# Substitutions in an antibody Fv against acylphosphatase

The starting design is an antibody Fv modelled against an acylphosphatase from unclassified Elusimicrobiota.

Target: MRLSFRISGRVQGVGYRWFVKEAAAKHAVAGWVRNALDGAVEGEAQGGVPALDSFLKEIKSGHPWAEVQEAETQEMLDSQTAEKDFHIKPTA

Starting design: VH: EVQLVESGGGLVQPGGSLRLSCAASGFTSKIKITHWVRQAPGKGLEWVARINTYFGTKNYADSVKGRFTISADTSKNTAYLQMNSLRAEDTAVYYCARPTPLISYYPLEYWGQGTLVTVSS VL: DIQMTQSPSSLSASVGDRVTITCRASQDVDGDLAWYQQKPGKAPKLLIYSASNLESGVPSRFSGSGSGTDFTLTISSLQPEDFATYYCQQAFDLPVTFGQGTKVEIK

Co-folded model of the target and the binder:
């Protein structure tokens, strides 16, 4: 399963992208994350449904300094070439 | 007061082993990340390894993968670098470093004094 | 791996001079760049993080700028205590990588 996600709130400038990358490694989730120009953090995640659920739960509430206000997810119907791991992309 | 103190350096023959320690005090964050960075005599800085004890994740420079192992004992607030199959090119001062608590991950605000590892016949 | 190239490798300058050191990344690192000062026999000291943010206790004559691949450390008026080697460091991706260093010497 592959999801797009977008996290709103006070989530930039607090090490949140690295937290997301580390959470992905813990839960065996592949994909990517980046800062968005409007202040959100966005990305795509791929893995088994239980792994994705655990990953999303952790990035919504686990960071000690981020303030997540909203988390949006959308299933991606077109399966793409899976990344082998999870990486940070430049701001776009 | 925040402090990092390295220990365990010394003289060792090629193929030998050493274990370095990094004792930390004064840190209050539950996300605890420790890096090892080395500097060969007269040379620049080279990142070696890091550990994040919150997620249990570890990463290594390619030059040390398979030979070095980073670990931590959270009850002692101490990180370790087990160095096996040592080579002459591993000769360096080894620093442990930790990032700023507010940023968490990569600006290395805190450094120890360094411990010298010499690999020589 | 992201390679960091500093320029110059060394320079000589007088007290009061404006000194500029550049750092170039082999690929886009956003603003995830730090600058360190290292004096002989001492551990590195963090000067600047996130390309332009001055670390607490660092004199205001130090400043950083840049994003993406090109970064600059500036010392607006060189002081005797600024004699040191300076390193840039990216932490956008693993492995963490440093520039080769720039040695600043006082004439």
């Amino acid at each position: 399963m592959r999801l797009s996600f977008r996290i709103s709130g006070r989530v930039q400038g607090v090490g949140y992208r690295w937290f997301v990358k580390e959470a992905a490694a813990k839960h065996a989730v592949a994909g990517w994350v980046r800062n968005a120009l409007d202040g959100a953090v966005e990305g795509e995640a791929q893995g088994g449904v239980p792994a994705l659920d655990s990953f999303l739960k952790e990035i919504k509430s686990g960071h000690p300094w981020a303030e997540v206000q909203e988390a949006e997810t959308q299933e991606m119907l077109d399966s793409q070439t899976a990344e082998k791991d999870f990486h940070i992309k430049p701001t776009a | 007061e925040v402090q990092l103190v390295e220990s365990g350096g010394g003289l060792v023959q090629p193929g030998g082993s050493l274990r370095l320690s990094c004792a930390a005090s004064g840190f209050t964050s539950k996300i605890k990340i420790t890096h090892w960075v080395r500097q060969a005599p007269g040379k620049g800085l080279e990142w070696v390894a890091r550990i994040n004890t919150y997620f249990g994740t570890k990463n290594y420079a390619d030059s040390v993968k398979g030979r070095f192992t980073i670990s931590a004992d959270t009850s002692k607030n101490t990180a370790y670098l087990q160095m096996n199959s040592l080579r002459a090119e591993d000769t360096a001062v080894y620093y442990c470093a930790r990032p700023t608590p507010l940023i968490s991950y990569y600006p290395l605000e805190y450094w120890g004094q360094g411990t010298l590892v010499t690999v020589s016949s | 791996d992201i390679q960091m190239t500093q320029s110059p490798s060394s320079l000589s300058a007088s007290v009061g001079d404006r000194v500029t050191i550049t750092c170039r990344a082999s690929q886009d690192v956003d603003g995830d760049l730090a600058w360190y000062q290292q004096k002989p026999g001492k551990a590195p000291k963090l000067l600047i993080y996130s390309a332009s943010n001055l670390e607490s206790g660092v004199p205001s004559r130090f400043s950083g700028s840049g994003s993406g691949t090109d970064f600059t450390l500036t010392i607006s008026s060189l002081q005797p205590e600024d004699f040191a080697t300076y390193y840039c460091q990216q932490a956008f991706d693993l492995p963490v990588t440093f520039g080769q260093g720039t040695k600043v010497e006082i004439k």

All structures and binding effects are computed, and none has been tested experimentally. Numbering is sequential along each chain. Binder residues are marked VH or VL, and all others belong to the target.

The Fv sits across a target helix and neighbouring loops. VH I31, VH Y54, VH F55 and VH Y105 gather around target F19, while VH R50 forms a salt bridge and VH T57 a hydrogen bond with E22. Both chains meet target W18. VL D30 and VL D32 pair with target R17, and VL F92 lies along I88, K89 and P90. This design is the first lead.

## VH Y105R

Of the current lead and the VH Y105R candidate, the better predicted binder is the lead. The tyrosine, in CDR-H3, rests against target W18, F19 and E22. Arginine gives up those contacts and brings a positive charge near target R17, while VL D30 loses its packing against P90. Lost aromatic packing and charge repulsion probably both contribute. The tyrosine stays.

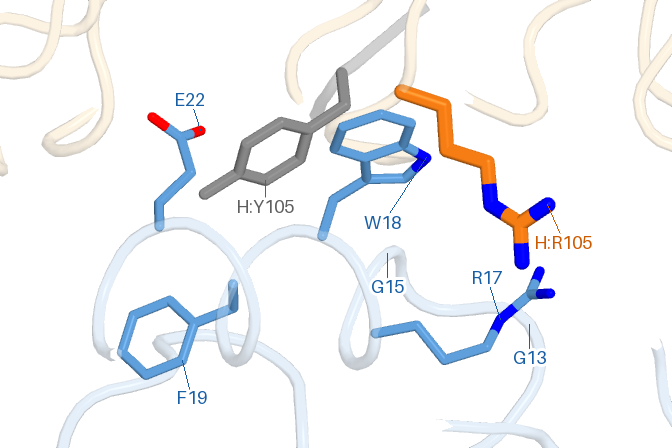
VH Y105R beside target R17, W18, F19 and E22, with the old side chain gray, the new one orange and target residues blue. Here and below, any dashes link polar atoms that lie close in one sampled model; only those that persist from model to model count as bonds in the text.

## VH T57S, VH L102R and VH Y105F

The candidate with VH T57S, L102R and Y105F is predicted to bind more tightly than the current lead. In CDR-H2, VH S57 keeps the hydrogen bond to target E22 but not threonine's packing. In CDR-H3, VH L102 only grazes target V14 and W65, whereas arginine lies against W65. VH F105 still meets W18, F19 and E22, so those contacts do not need the hydroxyl. VH K30 also gains contact with target P64.

Arginine's long chain and flat cationic tip suit a tryptophan ring, which may help, but no substitution is isolated here. All three are carried forward.

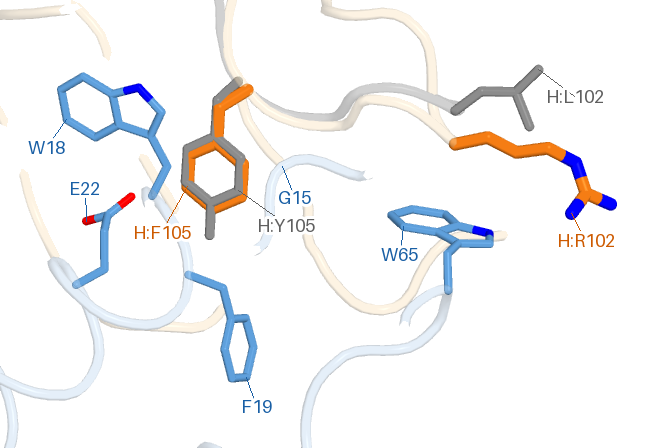
VH Y105F and VH L102R with target W18, F19, E22 and W65.

## VL A91D

With VL A91D, predicted binding is about level with the current lead. This CDR-L3 position hydrogen-bonds to target W18 through its backbone, which aspartate supplies just as alanine does. The carboxylate finds no target partner, and the lead keeps alanine.

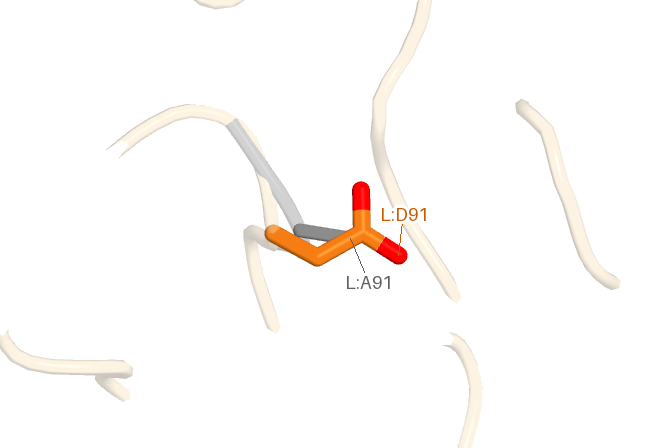
VL A91D, with no target residue near enough to be drawn.

## VH S29D

VH S29D makes the Fv stickier toward the target in the model. Serine and aspartate both touch target W65 from CDR-H1, and the contact changes lie elsewhere. VH I31 reaches W65, VH Y54 hydrogen-bonds to the G62 backbone, and VH S104 meets W18. Meanwhile, VL A91 loses its hydrogen bond to W18 and VL L94 its packing there. The gain may come from a resettling of the Fv on the target. This candidate becomes the lead.

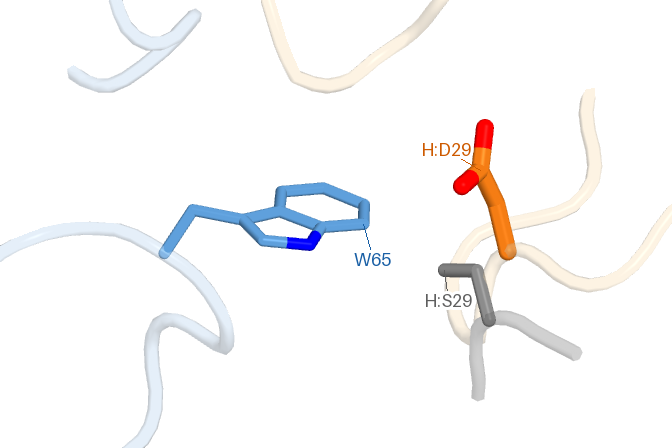
VH S29D next to target W65.

## VH R102M and VH I103T

The VH R102M and I103T candidate is dropped, with weaker predicted binding than the current lead. Methionine only brushes target W65, where arginine sits snugly. The backbone hydrogen bond between VH I103 and target G15 disappears, leaving threonine in faint contact with V14 and G15.

VH Y54 and VH F55 pick up target E58, but VH K30 lets go of P64, VH I31 of W65 and VH Y54 of G62. A looser hold on these target loops is a plausible cause, though the substitutions cannot be separated.

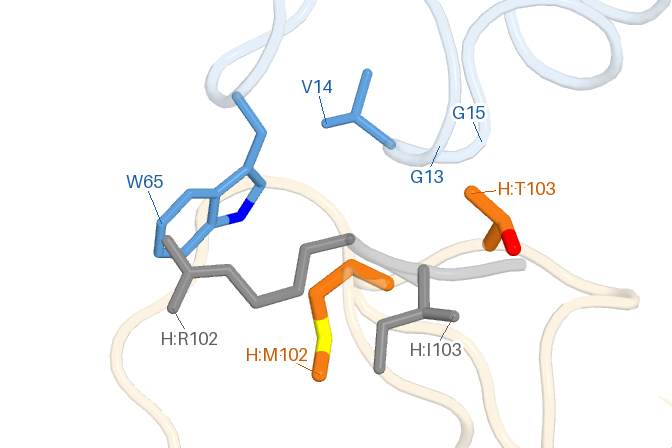
VH R102M and VH I103T with target G13, V14, G15 and W65.

## VH R102L, VH Y106F and VL F92M

With VH R102L, VH Y106F and VL F92M, the modelled interface binds far worse than the current lead's. Each new side chain keeps its target neighbours: W65 for VH L102, W18 for VH F106, and I88, K89 and P90 for VL M92. The backbone hydrogen bond to W18 passes from VL F92 to VL A91, and VL L94 regains W18.

However, VH D29 and VH I31 lose target W65, and VH K30 loses P64. This loosening of CDR-H1 suggests that substitutions can preserve local contacts yet disturb the fit elsewhere. None is kept.

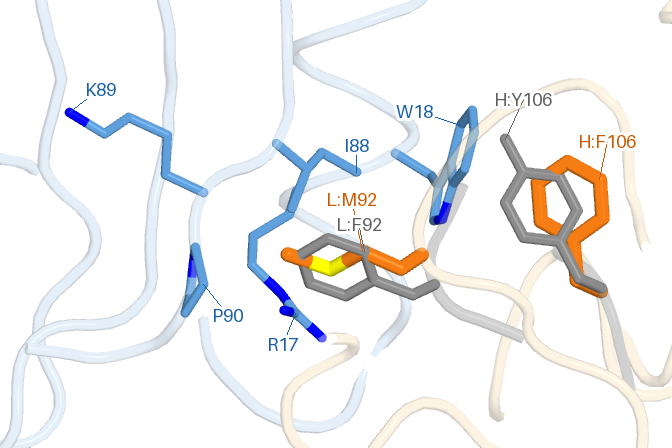
VL F92M and VH Y106F with target R17, W18, I88, K89 and P90.

## VH P99A and VH P107L

Between the current lead and the candidate with VH P99A and P107L, the candidate is the better predicted binder. Neither CDR-H3 position has a lasting target contact before or after. Elsewhere, VH N52 loses packing against target E22, and VH I103 loses its backbone hydrogen bond to G15, so the contacts do not explain the gain. Proline restricts the backbone, and replacing it may let the loop take a more suitable shape. Both substitutions enter the lead.

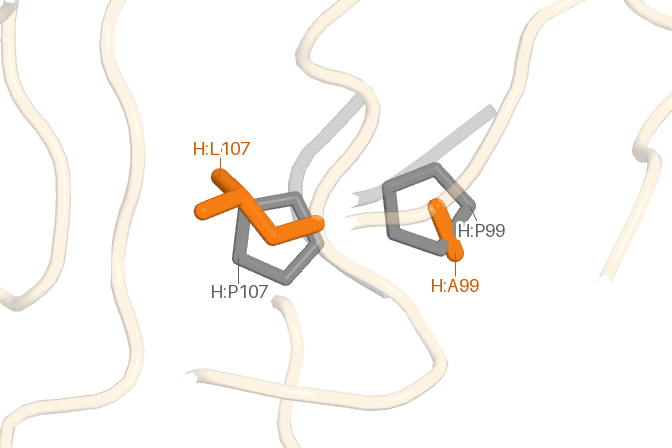
VH P99A and VH P107L, with no target residue close enough to show.

## VH F105T, VL D32N and VL D93Y

The candidate carrying VH F105T, VL D32N and VL D93Y is expected to bind much less tightly than the current lead. VH F105 spans target W18, F19 and E22, but the small threonine scarcely reaches W18. In CDR-L1, VL N32 stays against W18 without the salt bridge to R17. In CDR-L3, VL Y93 trades the salt bridge to K21 for glancing contact with I88 and P90.

A new backbone hydrogen bond between VH R102 and target G15 apparently cannot offset the combined loss of ring packing and charge pairing. The lead stands.

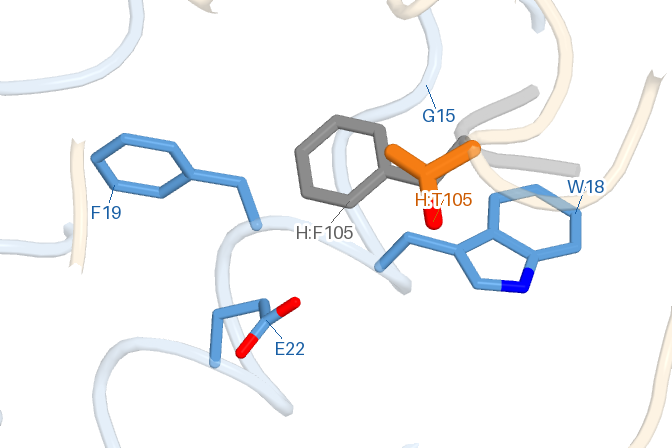
VH F105T with target G15, W18, F19 and E22.

## VH F55R and VH P101F

VH F55R with P101F sends predicted binding sharply down from the current lead. In CDR-H2, VH F55 covers target F19, E22, A23 and K26. Arginine instead forms a salt bridge with E58, while sitting near the like-charged K26. In CDR-H3, VH F101 extends proline's W65 contact to H63 and P64 and adds a backbone hydrogen bond to G15.

VH D29 and VH I31 lose target W65, and VH N52 loses its hydrogen bond to E22. Uncovering the helix, repulsion and crowding near W65 could each outweigh the new contacts. Neither substitution is kept.

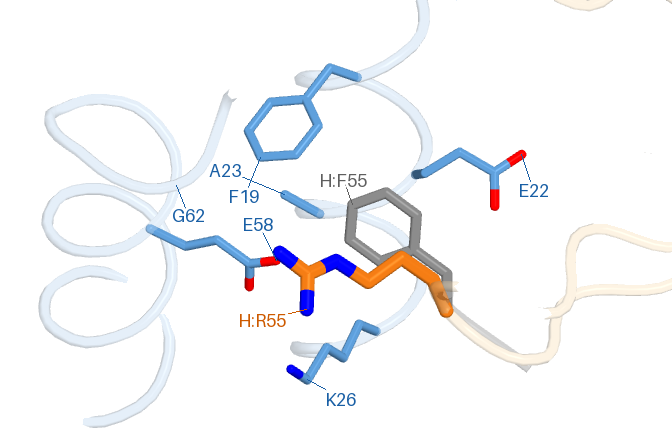
VH F55R among target F19, E22, A23, K26 and E58.

## VH S104G and VH F105M

Together, VH S104G and F105M leave the modelled Fv far less sticky than the current lead. Glycine retains little of serine's contact with target W18, and methionine reaches W18 and F19 but not E22. VH D29 also loses W65, and VH N52 its hydrogen bond to E22. A flexible chain may be a poor stand-in for a flat ring, and glycine may slacken the loop. The lead is unchanged.

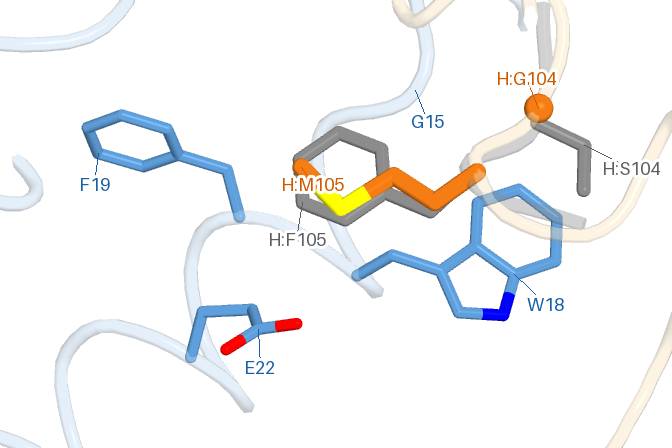
VH F105M and VH S104G with target G15, W18, F19 and E22.

## VH I103E and VH Y106N

The VH I103E and Y106N candidate is set aside, as it is predicted to bind far worse than the current lead. VH I103 lightly touches target V14, G15 and W18, and glutamate skims G13, V14 and G15 with no charged partner. VH N106 still meets W18 but has less surface to offer than tyrosine.

VL L94 gains target W18, while VH S104 and VL D32 lose it and VL D93 loses its salt bridge to K21. An unpaired charge and a poorer fit around W18 are both possible causes.

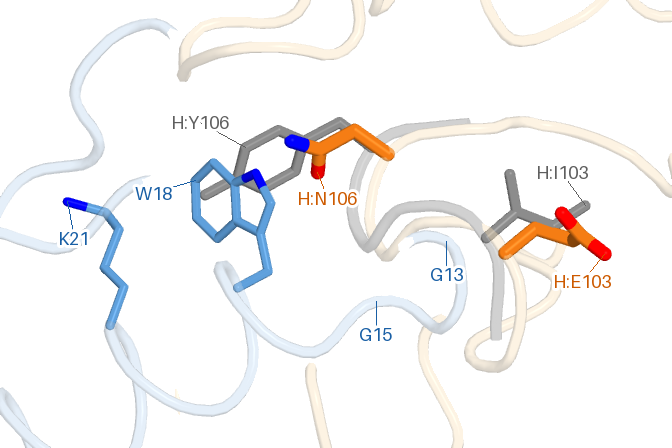
VH I103E and VH Y106N with target G13, G15, W18 and K21.

## VH R102Q

With VH R102Q, the computed interface binds about as well as the current lead's. Glutamine keeps the contact with target W65 and adds a backbone hydrogen bond to G15. VH N52 gains packing against E22, while VH D29 loses W65. A positive charge therefore seems unnecessary here, although arginine stays in the lead.

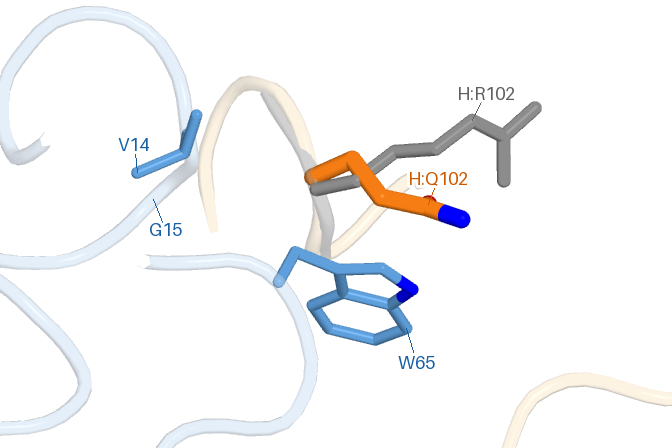
VH R102Q beside target V14, G15 and W65.

## VH I31L and VL D32F

Of the current lead and the candidate with VH I31L and VL D32F, the lead is predicted to bind better. Leucine meets target F19, P64 and W65 just as isoleucine does. VL F32 keeps W18 but cannot form the salt bridge to R17, and VL F92 loses K89.

Added contacts from VH N52, VH F55 and VH R102 do not appear to compensate. The missing salt bridge is a likely cause, though leucine's different shape may also matter. Neither is carried forward.

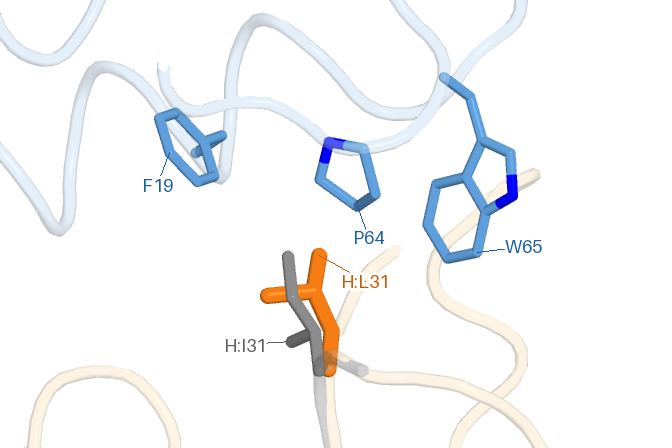
VH I31L with target F19, P64 and W65.

## VH R50I

The VH R50I candidate is expected to bind about as tightly as the current lead. This CDR-H2 position loses its salt bridge to target E22, and isoleucine makes no lasting contact. VH N52 also loses its hydrogen bond to E22, while VH Y106 gains one to K21. Either the salt bridge contributes little or the new bond offsets its loss. The lead retains arginine.

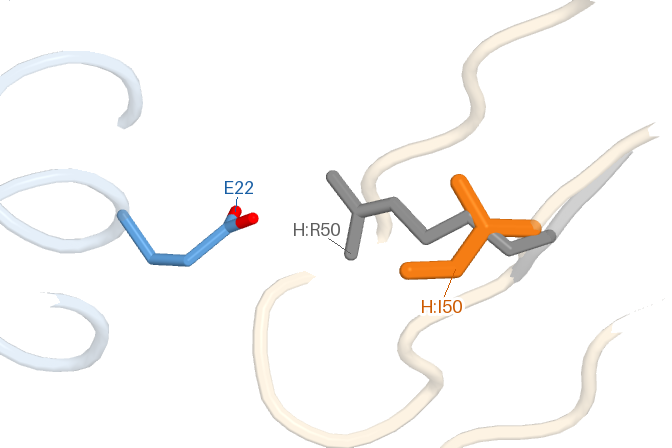
VH R50I near target E22.

## VH R102K, VH Y106V and VL F92W

With VH R102K, VH Y106V and VL F92W, predicted binding is down from the current lead. Lysine holds target W65 and adds a backbone hydrogen bond to G15, and valine still touches W18. Tryptophan lies along I88, K89 and P90 but lacks the backbone hydrogen bond from VL F92 to W18.

VL L94 gains target W18 as VH S104 loses it, and VL D30 loses both its R17 salt bridge and its P90 contact. The altered side-chain sizes may shift how VL sits. The candidate is not kept.

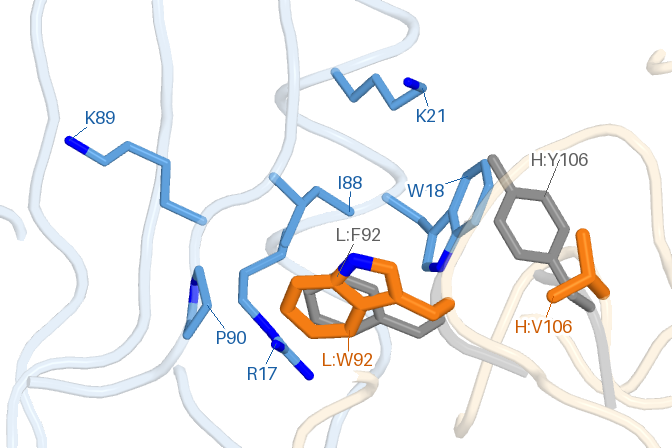
VL F92W and VH Y106V with target R17, W18, K21, I88, K89 and P90.

## The resulting design

The best design carries VH S29D, T57S, P99A, L102R, Y105F and P107L, with VL unchanged. It is predicted to bind far better than the starting design, and its interface is modelled with confidence.

Final design: VH: EVQLVESGGGLVQPGGSLRLSCAASGFTDKIKITHWVRQAPGKGLEWVARINTYFGSKNYADSVKGRFTISADTSKNTAYLQMNSLRAEDTAVYYCARATPRISFYLLEYWGQGTLVTVSS VL: DIQMTQSPSSLSASVGDRVTITCRASQDVDGDLAWYQQKPGKAPKLLIYSASNLESGVPSRFSGSGSGTDFTLTISSLQPEDFATYYCQQAFDLPVTFGQGTKVEIK

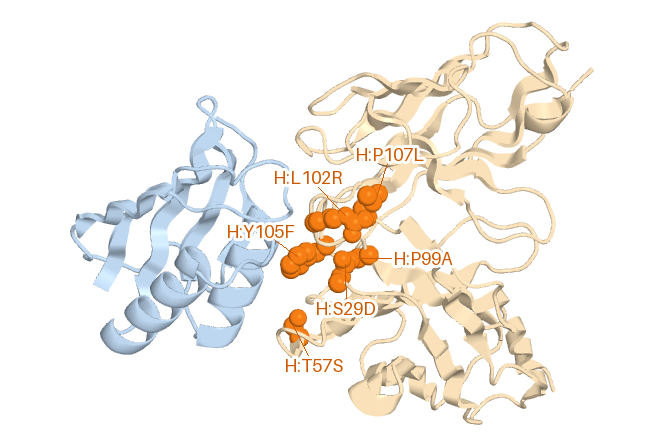
The final complex, with the target pale blue, the binder pale orange and side chains that differ from the start as orange spheres.

## What this target wants from a binder

The predictions favor aromatic cover over the target helix, with VH F105 across W18, F19 and E22, VH F55 over F19, E22, A23 and K26, and VH Y106 against W18. VL F92 adds a ring along target I88 to P90. Every candidate replacing one of these final residues fares worse, though always alongside other substitutions.

They also favor acidic side chains facing the target's basic residues: VL D30 and VL D32 at R17, and VL D93 at K21. Target E22 takes hydrogen bonds from the small polar VH N52 and VH S57, while its salt bridge with VH R50 appears replaceable.

At target P64 and W65, the favored arrangement keeps VH D29, VH K30 and VH I31 close, supported by VH P101 and a long polar side chain, arginine or glutamine, at VH 102. Alanine at VH 99 and leucine at VH 107 are preferred as a pair over prolines, despite having no steady hold on the target.

The predictions argue against placing positive charge near target R17 or K26, shrinking the side chains around W18, removing the VL salt bridges, or gaining local contacts at the cost of CDR-H1's hold on P64 and W65.